User: What is the target, and where does the binder sit?

Reply: The target is a bacterial glyoxalase. The binder, a nanobody, is modelled against its strands, neighbouring loops and a bit of helix. All structures and binding effects here are computed, not measured.

User: Here is the target: MSDLLFIAASPYQDDVLNLPVKDLDIAIPFYEDFMGFQVLERTEDPHKRAILWQQDVKIGLAENGGNPEEEGSYFKVSSVQAAFDFFSANGLKKCENASLSEQINDDGIFFIVAPDRLCYCFGEE

And the starting nanobody: QLQLVESGGGLVQAGGSMRLSCAASRNTATYSVGWHRQAPGKQRELVAKIRTGRTDYADSVKGRFTISRDNTKNTVYLQMNSLKVEDTAVYYCAAYREPFNEEYWGQGTQVTVSS

Here is the predicted structure of the unmutated complex.
């Protein structure tokens, strides 16, 4: 299996450490089970928030009232094909309310939409 | 609903320069944004496209046109240099977001290049 390394996360909007979710406890398992993240930190004031990480890459999920369909992260990865193969094989496609692109597109990227509607784009650049 | 409004078109002499602006009603960072053009009697064609980490150009404009995006102003630009009469067209801004099957278009701005 090719090496897959998450290299960086970049926000679509303002802050990849405060991505909006409606229910943090419902959201976290998807990231742990299918995307390889672990919870690093949780806080509850002024609202529920968790920092998730893998390797050197961090994201944050927060019950901050934002719209998850307008937020997400671009993930720079060491190999977009390796990432796509990994997510294609790990059971993500069977997860209710999540989706994975059918293929890596002509721009060399693919997408995952999490059950909370956050959109993640994967690419090498 | 994303709204796109083009501006900056007009009349310019061949060899001149012009910059088009595409103002969006909100941030387009999650979108692929492209400039298309339609000359009289021709089909609409993609001219330039920008997305996170990548730009693409039609062969006919490479080296002359530059697309850029300023997310703080919700605006995408098309800088057009070394204009030719063949660049005369209505220029349209379009935004696409593949996972949600979203496609939005502006009304277009006329660019006329005189010899």

Numbering is sequential along each chain, with no antibody scheme. Are the binder mutations A29G, R51T and P99A together likely to harm binding?

Reply: Yes, they are likely harmful. In the parent, the best design so far, A29 in CDR1 touches target Y12, R51 in CDR2 forms a salt bridge with target D107, and P99 in CDR3 rests on target F111. Shrinking all three may remove too much contact, though the variant cannot be placed reliably.

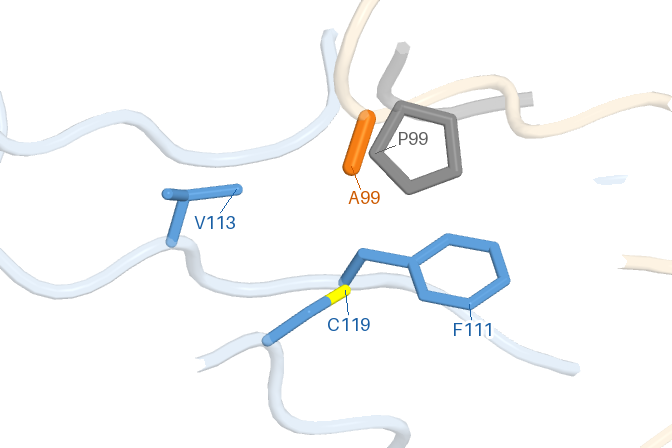
P99A near target F111, V113 and C119, with the old side chain gray, the new orange and target residues blue. Only one of the repeated predictions is pictured each time, with dashes for its possible hydrogen bonds; only those that persist from model to model count as bonds in the text.

User: Assume R51Y, G53R and R54Y are introduced. Is binding predicted to drop?

Reply: No, it's predicted to stay about level, so the parent stays. Both original CDR2 arginines give up bonds to target D107. Instead, Y51 hydrogen-bonds to target Y12 and meets I109, F111 and C121, R53 bonds to the target's E125 backbone, and Y54 bonds to target Y74. Gains and losses may cancel.

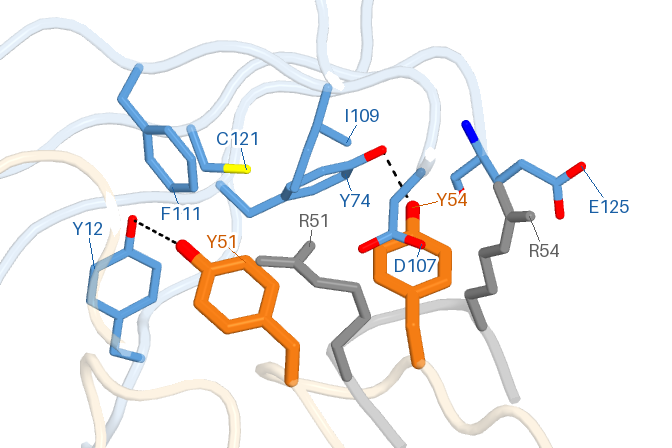
R51Y and R54Y among target Y12, Y74, D107, I109 and F111.

User: Say whether combining A29I, R54I and F100Y hurts or helps.

Reply: It hurts predicted binding, leaving no dependable pose. Isoleucine cannot reproduce R54's hydrogen bond to the target's D107 backbone, but the changes beside target Y12 and C119 could also matter.

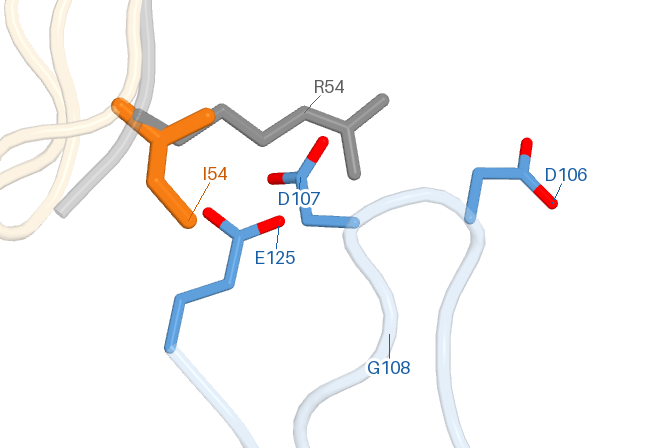
R54I laid onto the parent's pose, near target D107 and E125.

User: Judge the R51I variant: does binding drop?

Reply: No, predicted binding climbs, and this becomes the parent. Position 51 trades its salt bridge with target D107 for packing against target F111. This lone mutation suggests that a nonpolar side chain on the hydrophobic strand surface is worth more than the charge pair.

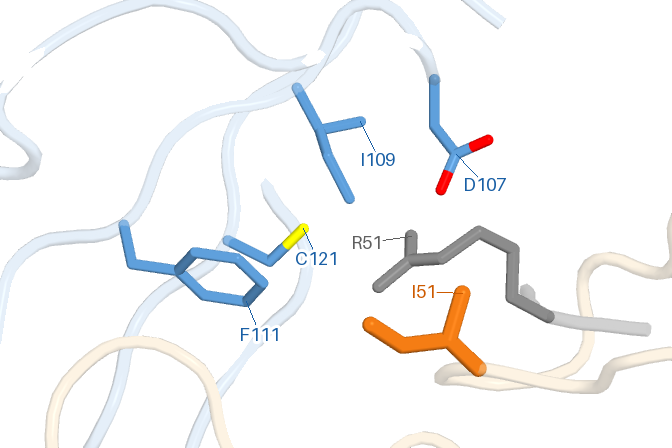
R51I beside target D107, I109, F111 and C121.

User: Is R97S likely to be harmful?

Reply: No, likely neutral, and it is not kept. This CDR3 position loses its hydrogen bond to the target's E69 backbone, and serine finds no lasting partner. Either the bond matters little or new packing elsewhere, such as binder I51 on target I109, compensates.

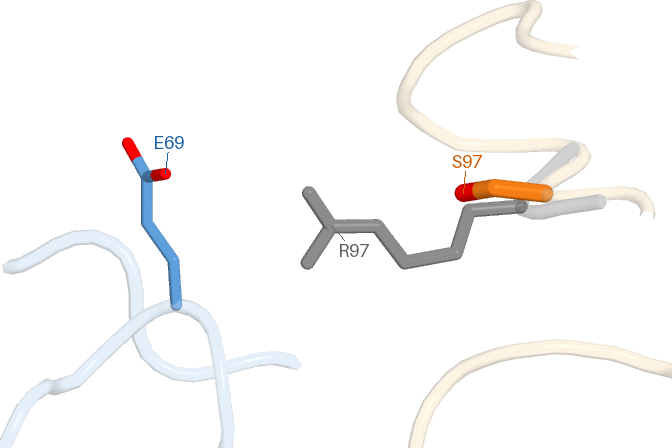
R97S beside target E69.

User: Assume R54Y and E98M go in. Is binding predicted to drop?

Reply: Yes, it's predicted to drop sharply, with no trustworthy pose. The parent's E98, in CDR3, hydrogen-bonds to target N105 and lies against F111. Methionine lacks the carboxylate for that bond, though losing R54's bond to target D107 may contribute too.

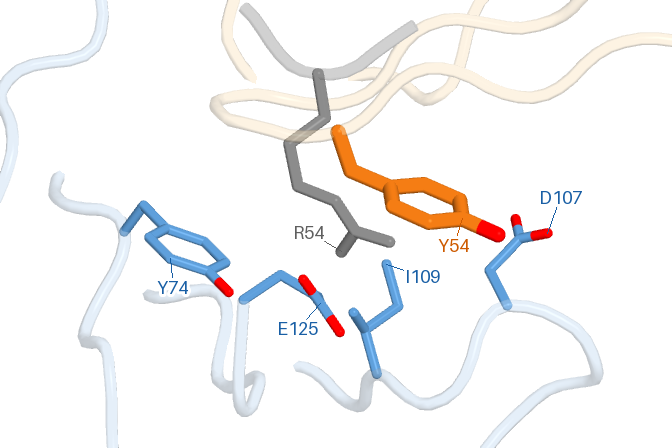
R54Y near target Y74, D107, I109 and E125.

User: Say whether R54K with D56S and P99S hurts or helps.

Reply: It hurts badly in the prediction, and the binder's placement is uncertain. D56S removes a CDR2 negative charge near target D107, which seems favorable. However, lysine may not preserve R54's bond, and serine offers target F111 and V113 less nonpolar surface than proline.

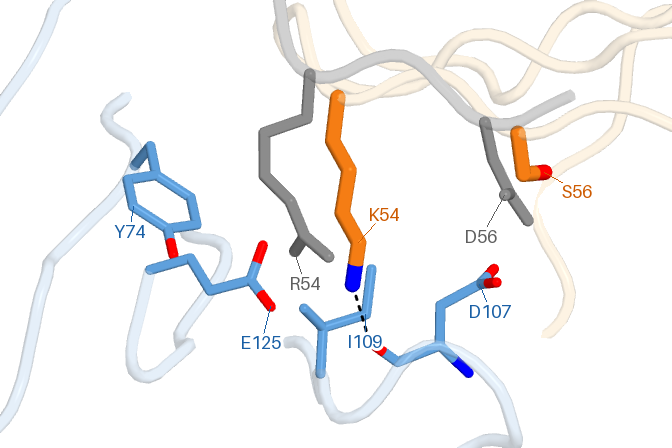
R54K and D56S near target Y74, D107, I109 and E125.

User: Judge the N27Y, T52K and R97L variant: does binding drop?

Reply: Yes, computed binding drops steeply, and no clear pose emerges. In the parent, N27 in CDR1 hydrogen-bonds to target Q13, R97 bonds to target E69, and T52 in CDR2 sits against target Y12 and Y74. Losing those bonds while putting a charge beside the tyrosines may be the cause.

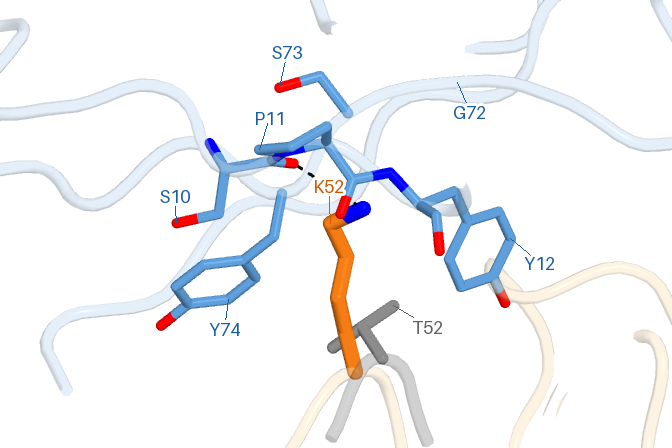
T52K near target P11, Y12 and Y74.

User: Is F100K likely to be harmful?

Reply: Yes, likely very harmful. F100, in CDR3, lies against target V113 and R117. Lysine removes the ring and brings a positive charge near that arginine, so repulsion is plausible, though there is no reliable pose to confirm it.

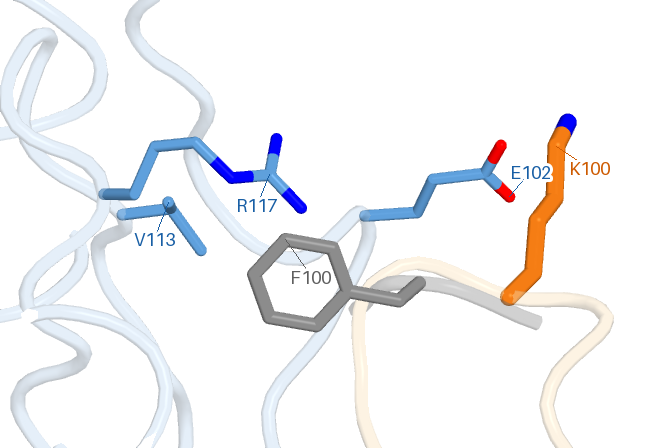
F100K laid onto the parent's pose, near target E102, V113 and R117.

User: Assume T30G and P99V are made. Is binding predicted to fall?

Reply: Yes, it's predicted to fall a long way, without a settled pose. T30, in CDR1, touches target Y12, E70 and E71 and hydrogen-bonds to the E69 backbone. Glycine strips away that side chain and may loosen the loop, but valine's share cannot be separated.

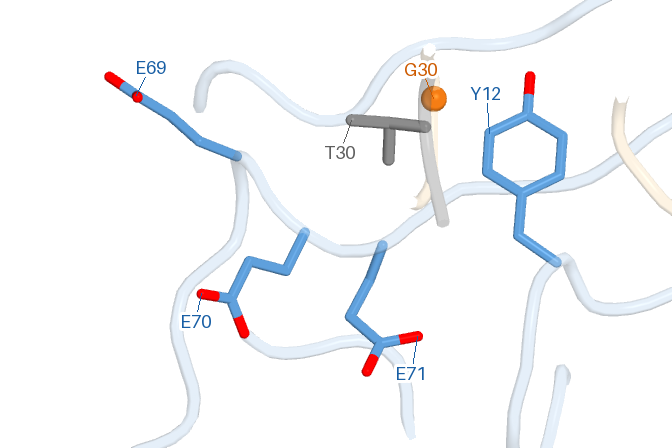
T30G laid onto the parent's pose, near target Y12, E69, E70 and E71.

User: Say whether combining I51F, T52I and P99I hurts or helps.

Reply: It helps predicted binding, and all three carry forward. F51 reaches target I109 and C121 as well as F111. I52 stays against target Y12 and Y74, while I99 keeps target F111 and V113 and adds S99 and L100. Larger nonpolar side chains seem to cover this surface better, though none can take sole credit.

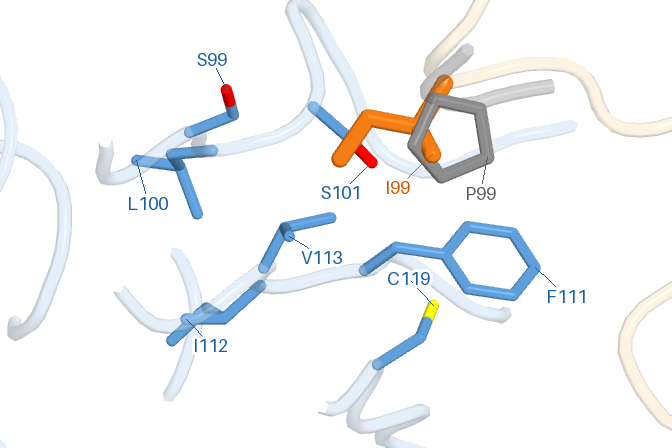
P99I among target S99, L100, F111 and V113.

User: Judge the T30E, K49R and E98G variant: does binding drop?

Reply: Yes, predicted binding drops heavily, with no convincing placement. T30E puts an acid beside target E69 and E70, and E98G removes the side chain meeting target N105 and F111. K49R, in CDR2, keeps the charge that pairs with target D107 but changes its shape. Any of these could contribute.

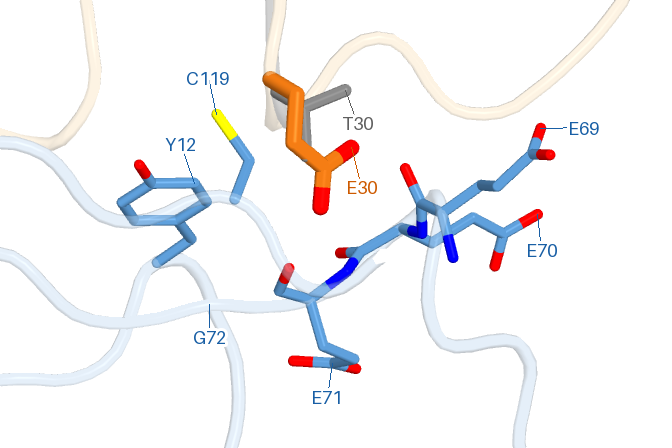
T30E laid onto the parent's pose, near target Y12, E69, E70 and E71.

User: Are I52M and I99L likely to be harmful?

Reply: Yes, likely harmful. Both positions keep their partners, M52 adds target P11, and L99 adds target I112. Binder R54 also gains a salt bridge with target E125, while E98 loses packing on target N105. These contacts don't explain the decline; isoleucine's more rigid shape may simply fit better.

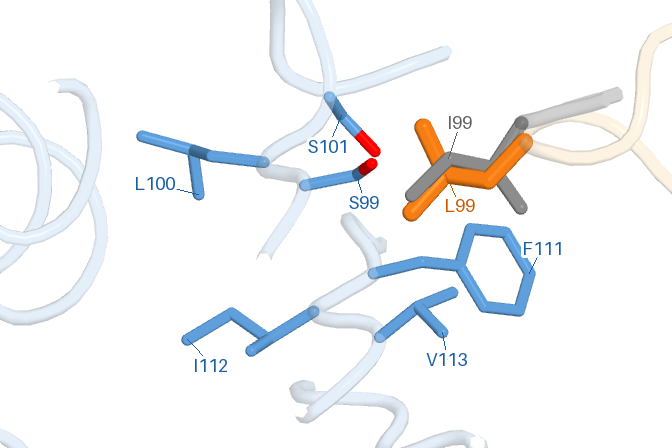
I99L among target L100, F111, I112 and V113.

User: Assume A29S and E98Q are introduced. Is binding predicted to drop?

Reply: Yes, it's predicted to drop greatly. S29 adds a hydrogen bond to the target's E70 backbone. Q98 still bonds to target N105 but no longer packs against it or F111. That packing or glutamate's charge may matter, although serine could share the blame.

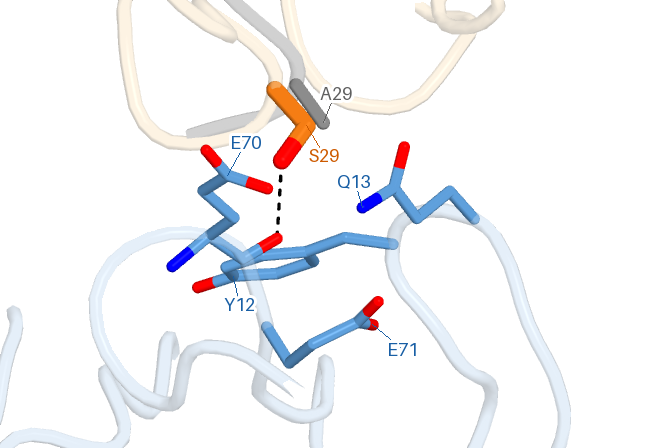
A29S near target Y12, Q13, E70 and E71.

User: Say whether A29N with T30Y and I99P hurts or helps.

Reply: It hurts modelled binding, and the binder shifts. Y30 keeps target Y12 but loses E69 and E70, while binder N27 and N29 let go of target Q13. P99 gives up target S99 and L100. A new salt bridge from binder R26 to target E70 apparently cannot compensate.

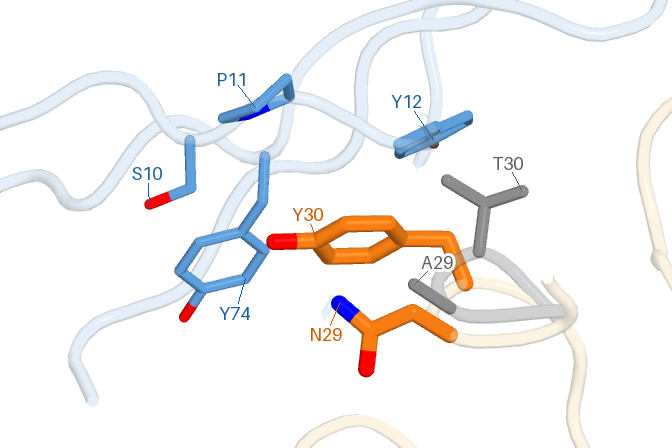
T30Y and A29N near target P11, Y12 and Y74, with the parent laid onto the variant's pose.

User: Judge the D56N and F100E variant: does binding drop?

Reply: No, predicted binding climbs, and both are kept. E100 replaces aromatic packing with a salt bridge to target R117, and N56 removes a like charge near target D107. Better charge matching fits the F100K result too, though neither mutation is isolated.

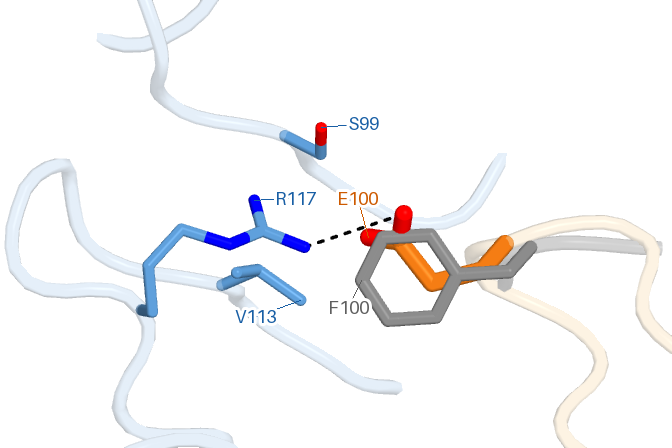
F100E beside target S99, V113 and R117.

User: Which design ranks best overall?

Reply: That last variant, carrying R51F, T52I, D56N, P99I and F100E relative to the start. It is predicted to bind far better than the starting nanobody, with moderate confidence in its interface.

Its sequence is: QLQLVESGGGLVQAGGSMRLSCAASRNTATYSVGWHRQAPGKQRELVAKIFIGRTNYADSVKGRFTISRDNTKNTVYLQMNSLKVEDTAVYYCAAYREIENEEYWGQGTQVTVSS

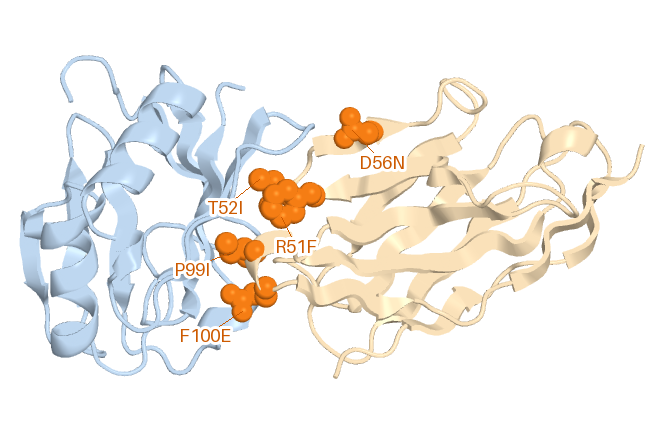
The final complex, with the target pale blue, the binder pale orange and side chains that differ from the start as orange spheres.

User: What does this target want from a binder?

Reply: The predictions favor a nonpolar centre: binder F51 on target I109, F111 and C121, I99 on target F111, V113 and the nearby loop, and I52 against target Y12 and Y74. Around it they favor matched charges, with an acid at binder position 100 facing target R117, and K49 plus a neutral residue at 56 near target D107.

They also favor keeping the binder's hydrogen-bonding N27, T30 and E98, although that evidence comes from combined mutations, whereas R97 looks replaceable. They argue against lysine beside target R117 and, more tentatively, against acids beside target E69, E70 or D107 and small side chains over target F111.